Fitting a nanobody to the end of a helix in a SinR family protein

The end of a helix poses a mixed chemical problem. Its exposed backbone carbonyls can accept hydrogen bonds, while nearby hydrophobic side chains are more stable shielded from water. This site on a SinR family protein from Methylobacteriaceae combined the two with charged loops and part of a second helix, and a nanobody had to accommodate them all.

The target sequence: MTIYLATFDMKAMSHDYAALYEHLQVIDAHQAQSSAWMIEAESTIIELSNHLLALMDKDDSLLIIEITKSTHWAATHLSEQTGEWLIKRRP

The starting nanobody: QVQLVESGGGLVRTGGSLRLSCAASGSDLSNSHFKWYRQAPGLQREWIATIFSDGSVAYASSVEGRFTGSRENEETVYLYLNNLEPEDTAVYYCEVFETDNPEWYWGQGTQVTVSS

Computed backbone of the complex, before any changes:
Amino acid sequence: MTIYLATFDMKAMSHDYAALYEHLQVIDAHQAQSSAWMIEAESTIIELSNHLLALMDKDDSLLIIEITKSTHWAATHLSEQTGEWLIKRRP
Amino acid sequence: QVQLVESGGGLVRTGGSLRLSCAASGSDLSNSHFKWYRQAPGLQREWIATIFSDGSVAYASSVEGRFTGSRENEETVYLYLNNLEPEDTAVYYCEVFETDNPEWYWGQGTQVTVSS
Repeated sequence: MTIYLATFDMKAMSHDYAALYEHLQVIDAHQAQSSAWMIEAESTIIELSNHLLALMDKDDSLLIIEITKSTHWAATHLSEQTGEWLIKRRP
Repeated sequence: QVQLVESGGGLVRTGGSLRLSCAASGSDLSNSHFKWYRQAPGLQREWIATIFSDGSVAYASSVEGRFTGSRENEETVYLYLNNLEPEDTAVYYCEVFETDNPEWYWGQGTQVTVSS
């Protein structure tokens, strides 16, 4: 299982993003901020990117970064669930 | 370069059904996902469904339960339209993102007209 941080910039006002958010909830992704989600998946970063883009508009932006055991991170004023999610998966 | 051809549109009465087809050629699409969109004159295009490379399907809320997507192979997908209503009248487009040469492709569309 690989850990990713995915961030979105939604440009299409008329696109129905409900399916994207439903998918993120089904795979138990954690919403760390309004447009930032942490994802655990067996997919490669390219496979994950293509899957998410398939639920987004062609004008939207998507950035995905892999989080490894050596990745340094810091968080301020985020929920306890955010820290717990990372610690559980990258102790 | 990918070419997409949609077909299967036509004129049907309210409550009727159609099967739309999308045939792609020109590249290896085994890992690509197909999308169905529709657009009525003067309106913005509306996403309908995404058919993933593994054959699973995500639907827009407006069509869930009435429309069914399926994938025959790497290059051919279908959209089954059931319980059609006049509001479903549109040109239906198939779209794919080619991963090896990042670019979106779509065809000329197929017209669906639903009469009362």

All structures and binding effects here were computed and would need experimental confirmation. Residues are numbered sequentially along each chain, without an antibody numbering scheme.

In the starting model, the nanobody's binding loops, or CDRs, gathered around the helix bearing target Asn50 to Leu55. Binder His33, Lys35, Thr50 and Phe52 all met target Ala54. From the nanobody's framework, Trp47 rested on target His15 and Ala19, Arg45 formed a salt bridge with target Asp57, and Gln44 and Ser61 hydrogen-bonded to target Ser14 and Asp16, respectively. Each trial mutated the working design, meaning the best nanobody so far, and was compared with it.

Trial 1 put arginine in place of Lys35 in CDR1, and the modelled interface deteriorated. The lysine had hydrogen-bonded to the backbone of target Leu53 and Met56 while lying against Ala54. Arginine kept the positive charge on a larger, flatter tip, but no reliable pose emerged to show how it sat in this sequence. Lysine stayed.

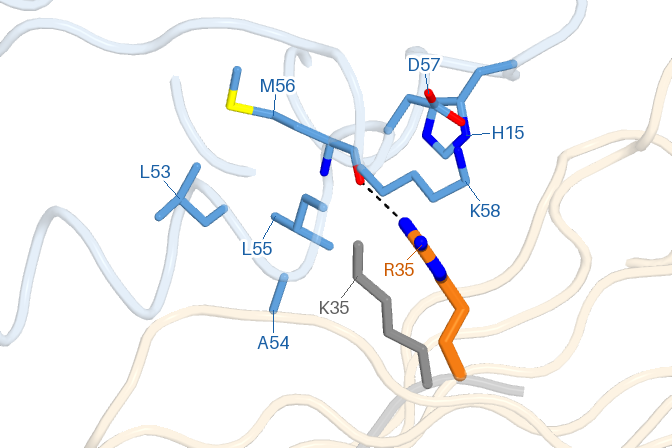
Arginine (orange) in place of binder Lys35 (gray), with target residues including Leu53, Ala54 and Met56 in blue. In every panel, a dashed line is a polar contact in that particular model; some don't hold up in repeat predictions, and the text doesn't count them.

Trial 2 combined valine in place of Thr50 in CDR2 with three CDR3 mutations: leucine in place of Phe97, alanine in place of Thr99 and glycine in place of Pro102. The modelled interface improved. Valine gave up threonine's hydrogen bond to the target Ala54 backbone but covered Leu55 as well as Ala54, a plausible trade on a nonpolar patch. Leucine settled against target Asn50, which phenylalanine had only grazed, and Ala99 made a backbone hydrogen bond to Asn50 where threonine had simply packed. Position 102 had no lasting contact either way.

Elsewhere, binder Lys35 switched a backbone partner from target Leu53 to Ala54, and binder Trp47 gained hydrogen bonds to target His15 and the Asp16 backbone. No mutation could be credited alone, and all four entered the working design.

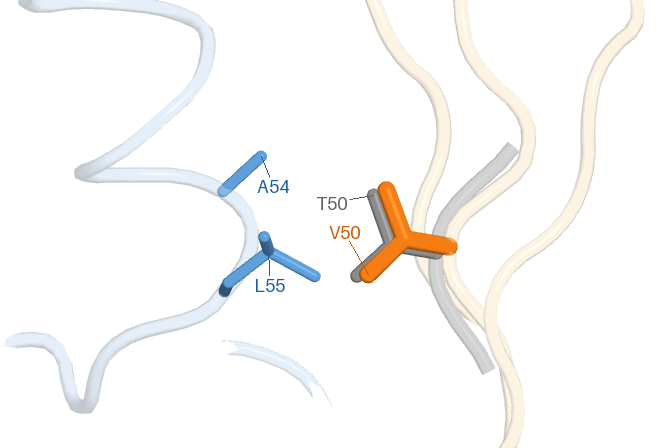
Valine in place of binder Thr50, beside target Ala54 and Leu55.

Trial 3 brought phenylalanine in place of His33 in CDR1, threonine in place of Val50, alanine in place of Val57 in CDR2 and phenylalanine in place of Leu97. Together they made the modelled interface deteriorate sharply, leaving no dependable pose. His33 had lain against target Asn50 and Ala54, while Val57 had no steady partner. The reversions at 50 and 97 may have undone useful packing, though the effects could not be separated.

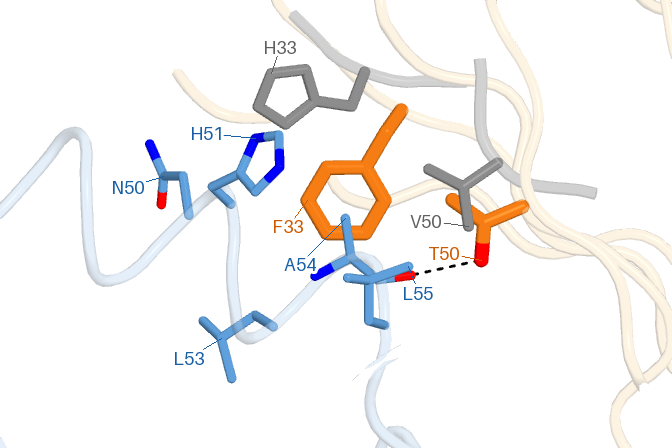
Phenylalanine in place of binder His33 and threonine in place of Val50, near target Asn50, Ala54 and Leu55.

With serine in place of Phe52 in CDR2, trial 4 saw the modelled interface deteriorate severely. The ring had covered target His51 and Leu55, a surface that a short, polar serine probably could not span. The variant could not be placed with confidence.

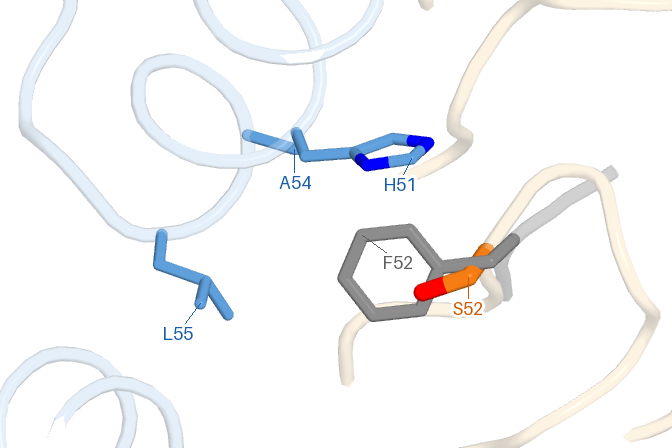
Serine in place of binder Phe52, with target His51, Ala54 and Leu55.

Trial 5 tested tyrosine in place of Trp104 in CDR3, and the modelled interface deteriorated. Tryptophan had reached both target Ala54 and Lys58, whereas tyrosine kept only Lys58. Binder Leu97 picked up target Leu53, but binder Lys35 lost its hydrogen bond to target Ala54, and binder Trp47 lost those to target His15 and Asp16. The smaller ring seemed to alter how the wider interface sat.

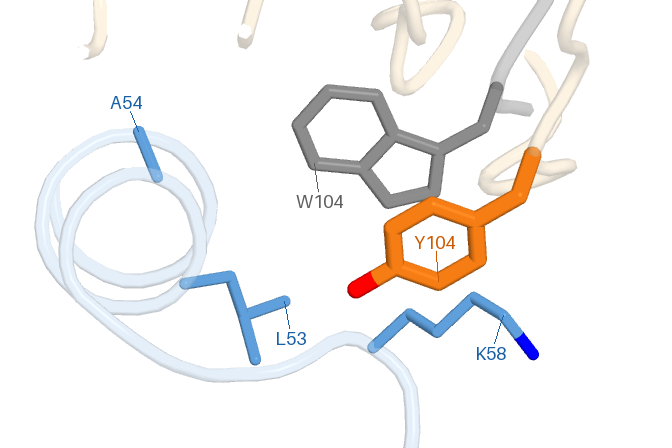
Tyrosine in place of binder Trp104, near target Leu53, Ala54 and Lys58.

Trial 6 introduced leucine in place of His33, isoleucine in place of Lys35, phenylalanine in place of Val50 and histidine in place of Phe52. The modelled interface deteriorated greatly, and the pose became uncertain. Isoleucine's side chain could not reproduce lysine's hydrogen bonds to the target Ala54 and Met56 backbone, and a ring at 50 may have crowded target Ala54 and Leu55. Any of the four could have contributed.

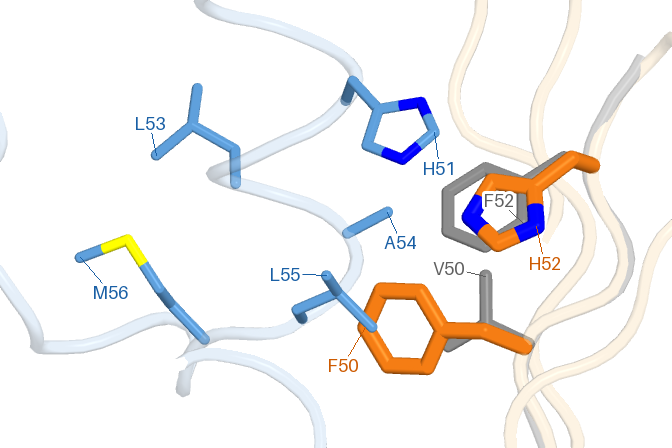
Phenylalanine in place of binder Val50 and histidine in place of Phe52, overlaid on the earlier pose near target His51, Ala54 and Leu55.

In trial 7, phenylalanine in place of Leu97 alone caused a large deterioration in the modelled interface. Leucine had nestled against target Asn50, and the rigid ring yielded no trustworthy pose. The starting nanobody had accommodated phenylalanine here, so its cost probably depended on the surrounding residues.

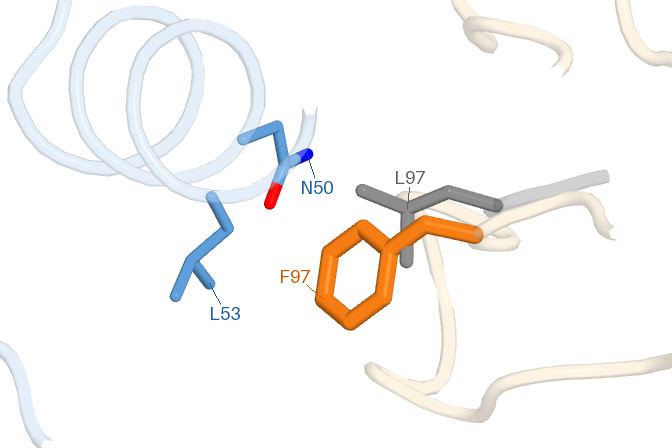
Phenylalanine in place of binder Leu97, beside target Asn50 and Leu53.

Lysine in place of Phe52 followed in trial 8, and the modelled interface deteriorated steeply, with no clear bound arrangement. A flexible, charged chain was presumably a poor substitute for a flat ring against target His51 and Leu55.

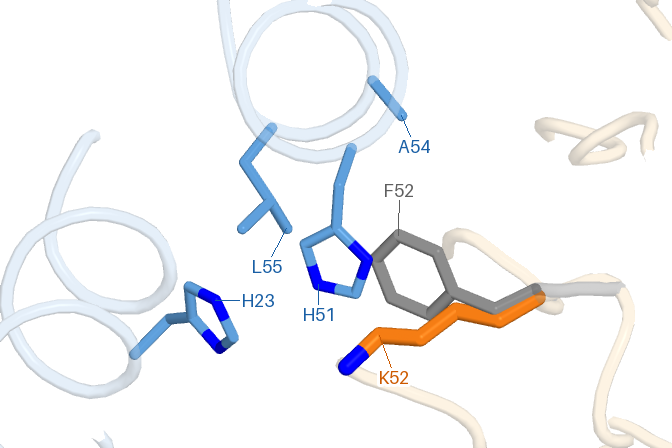
Lysine in place of binder Phe52, overlaid on the earlier pose near target His23, His51 and Leu55.

Trial 9 carried isoleucine in place of Lys35, alanine in place of Val50, glycine in place of Ala58 in CDR2 and isoleucine in place of Leu97. The modelled interface deteriorated badly. The set removed lysine's hydrogen bonding, trimmed side chains facing target Ala19, Ala54 and Leu55, and changed the branching beside target Asn50. Without a credible pose, the responsibility could not be divided.

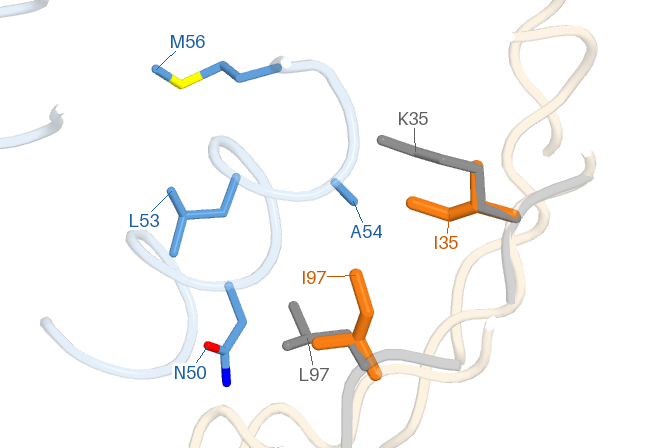
Isoleucine in place of both binder Lys35 and Leu97, overlaid on the earlier pose near target Asn50, Ala54 and Met56.

Trial 10 put aspartate in place of Lys35, asparagine in place of Val50, tryptophan in place of Phe52 and glutamine in place of Glu95 in CDR3. A severe deterioration of the modelled interface followed, leaving the pose unresolved. Aspartate would be expected to repel the carbonyl oxygens that lysine had bonded, and neutral glutamine could not preserve Glu95's salt bridge to target Lys58. Packing over target Leu55 may also have suffered.

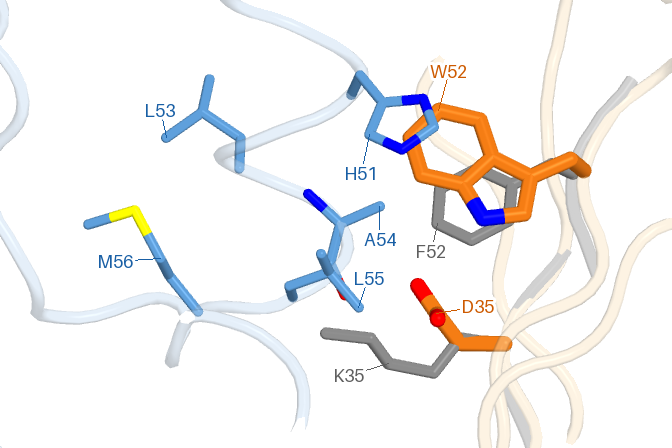
Tryptophan in place of binder Phe52 and aspartate in place of Lys35, overlaid on the earlier pose near target His51, Ala54 and Met56.

When trial 11 put leucine in place of Phe52, the modelled interface deteriorated sharply. No reliable pose replaced the ring's fit against target His51 and Leu55, suggesting that hydrophobicity alone was insufficient and shape mattered too.

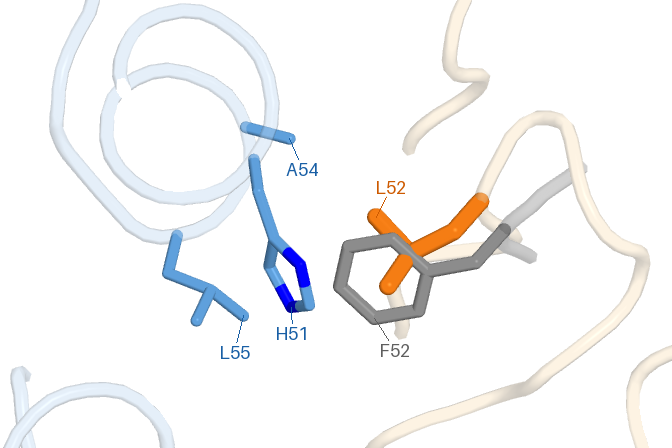
Leucine in place of binder Phe52, with target His51, Ala54 and Leu55.

Trial 12 tested valine in place of Ala58, and the modelled interface improved. Both side chains only brushed target Ala19 and Leu55, so the contacts did not explain the gain. Valine's preference for extended backbone may have steadied this stretch of the nanobody. Val58 joined the working design.

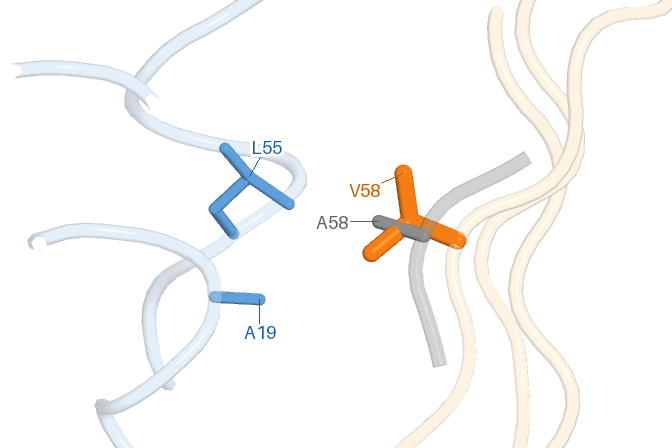
Valine in place of binder Ala58, near target Ala19 and Leu55.

Trial 13 combined tyrosine in place of His33, tryptophan in place of Phe52, phenylalanine in place of Leu97 and leucine in place of Gly102. The modelled interface deteriorated greatly. Every mutation added bulk along the target helix, where binder Leu97 by then lay against Asn50 and Leu53 and binder Gly102 skimmed Asn50. Crowding was plausible, but the pose was too uncertain to confirm it.

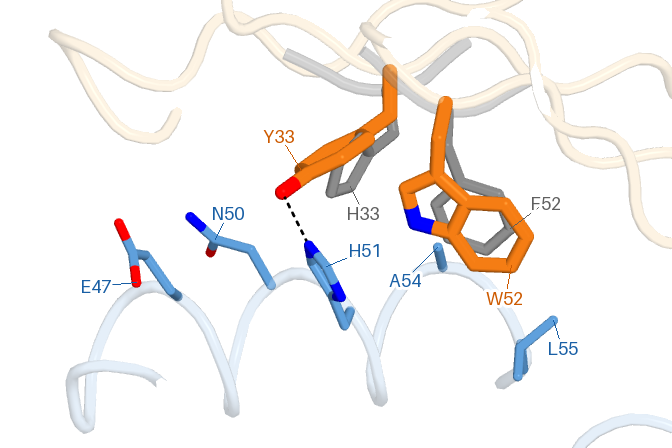
Tyrosine in place of binder His33 and tryptophan in place of Phe52, near target Glu47, Asn50, His51 and Ala54.

Trial 14 repeated leucine in place of Phe52, now alongside Val58, and the modelled interface again deteriorated severely. This time the contacts could be read: phenylalanine had spanned target His51, Ala54 and Leu55, while leucine reached only His51. That supported the idea that the ring's breadth mattered.

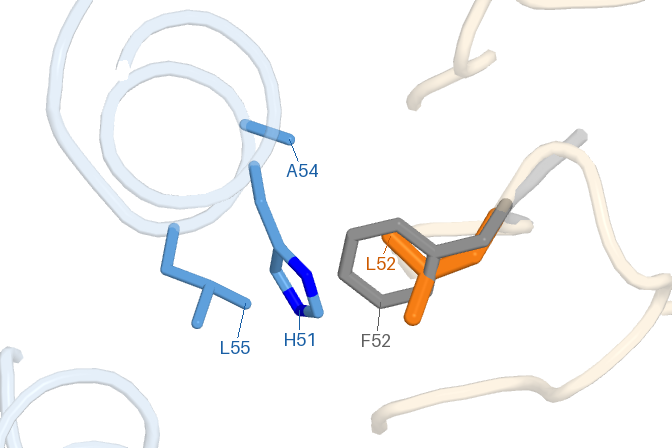
Leucine in place of binder Phe52, beside target His51, Ala54 and Leu55.

Trial 15 repeated arginine in place of Lys35, and the modelled interface improved. Arginine hydrogen-bonded to the backbone of target Ala54 and Met56 just as lysine had, and binder Phe52 lost its contact with Ala54, so the contacts offered no clear reason. Given the opposite result in trial 1, the intervening mutations may have positioned arginine's broad tip more favorably at the helix end. Arg35 was carried forward.

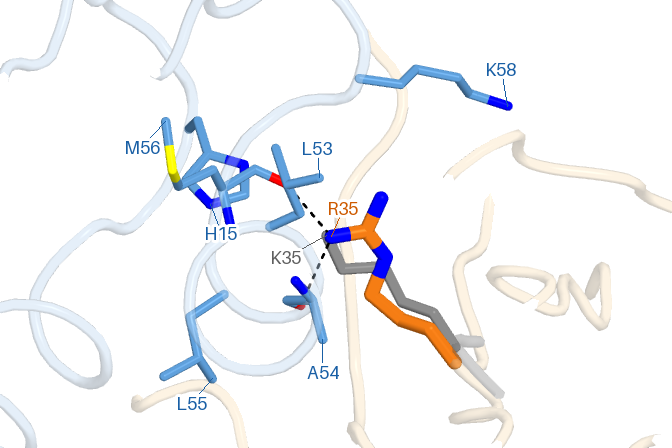
Arginine in place of binder Lys35, with target Leu53, Ala54, Met56 and Lys58.

Trial 16 brought lysine in place of Arg35, alanine in place of Val58, phenylalanine in place of Leu97 and methionine in place of Gly102. The modelled interface deteriorated steeply, with no convincing pose. The set reversed two earlier gains and removed leucine's packing against target Asn50 and Leu53. Phenylalanine was a likely contributor after trial 7, while methionine's effect remained unknown.

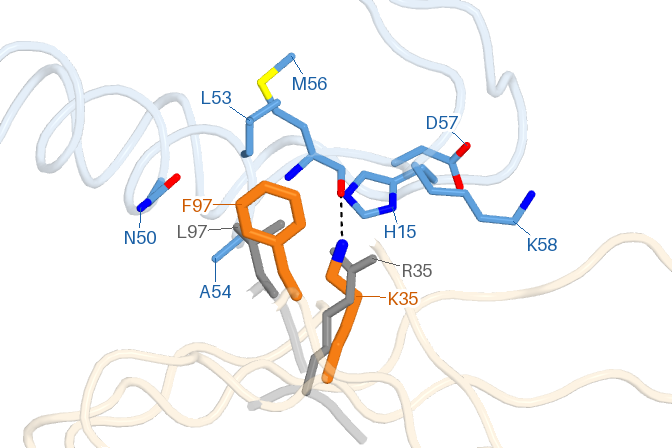
Lysine in place of binder Arg35 and phenylalanine in place of Leu97, near target Asn50, Leu53, Ala54 and Met56.

With leucine in place of Trp104 in trial 17, the modelled interface deteriorated greatly. Leucine lost target Ala54 and scarcely reached Lys58, whose salt bridge with binder Glu95 also vanished. Binder Arg35 gained a hydrogen bond to the target Leu53 backbone and contact with Ala54, and binder Val58 closed onto target Leu55, but these did not compensate. Tryptophan's wide face may have held the target lysine where the glutamate could reach it.

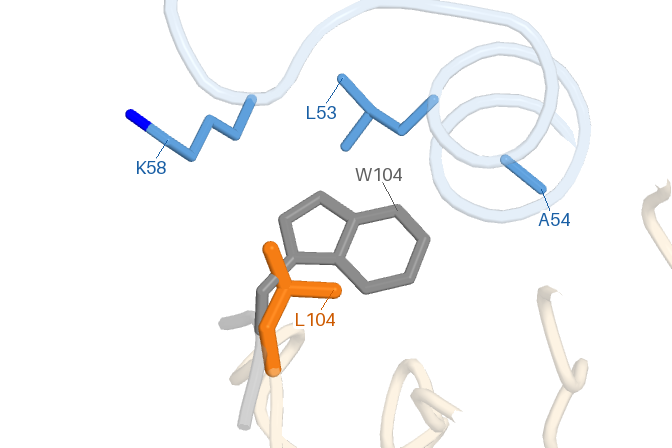
Leucine in place of binder Trp104, near target Leu53, Ala54 and Lys58.

The best design overall was the one from trial 15, carrying Arg35, Val50, Val58, Leu97, Ala99 and Gly102. Its modelled interface was greatly improved over the start, though predicted with only moderate confidence.

Its sequence: QVQLVESGGGLVRTGGSLRLSCAASGSDLSNSHFRWYRQAPGLQREWIAVIFSDGSVVYASSVEGRFTGSRENEETVYLYLNNLEPEDTAVYYCEVLEADNGEWYWGQGTQVTVSS

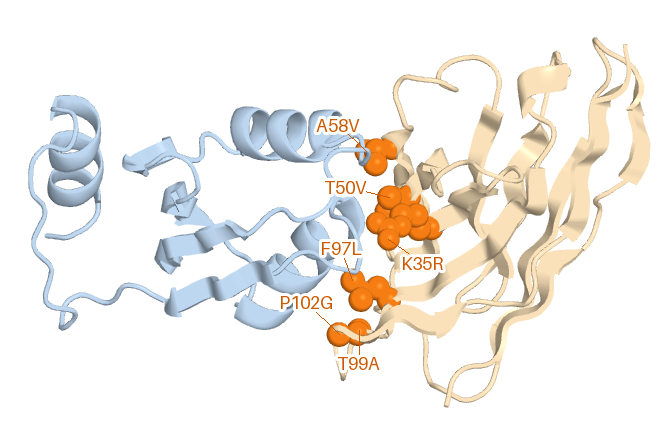
The whole final complex, with the target pale blue, the binder pale orange and side chains that differ from the start as orange spheres.

The predictions favored a binder that offered the helix end a positive hydrogen-bond donor and surrounded it with closely fitted packing. At binder position 35, that meant lysine or arginine facing the target Ala54 and Met56 backbone, with arginine preferred only after other mutations. Phenylalanine was favored at 52, over target His51 and Leu55, and tryptophan at 104, over target Ala54 and Lys58, with binder Glu95 supplying the opposite charge to that lysine. Leucine suited 97 and valine suited 58, while Val50, Ala99 and Gly102 were supported only as part of a group. Binder His33 and framework residues Gln44, Arg45, Trp47 and Ser61 completed the interface but were never tested individually.

The predictions argued against shrinking the aromatic side chains at binder positions 52 and 104, placing a polar or charged residue at 52, or returning a ring to 97. Combinations that removed the donor at 35 or added bulk along the target helix also fared poorly. What they favored was broad rings at 52 and 104 and modest aliphatic side chains nearby, all arranged around the charged donor at the end of the helix.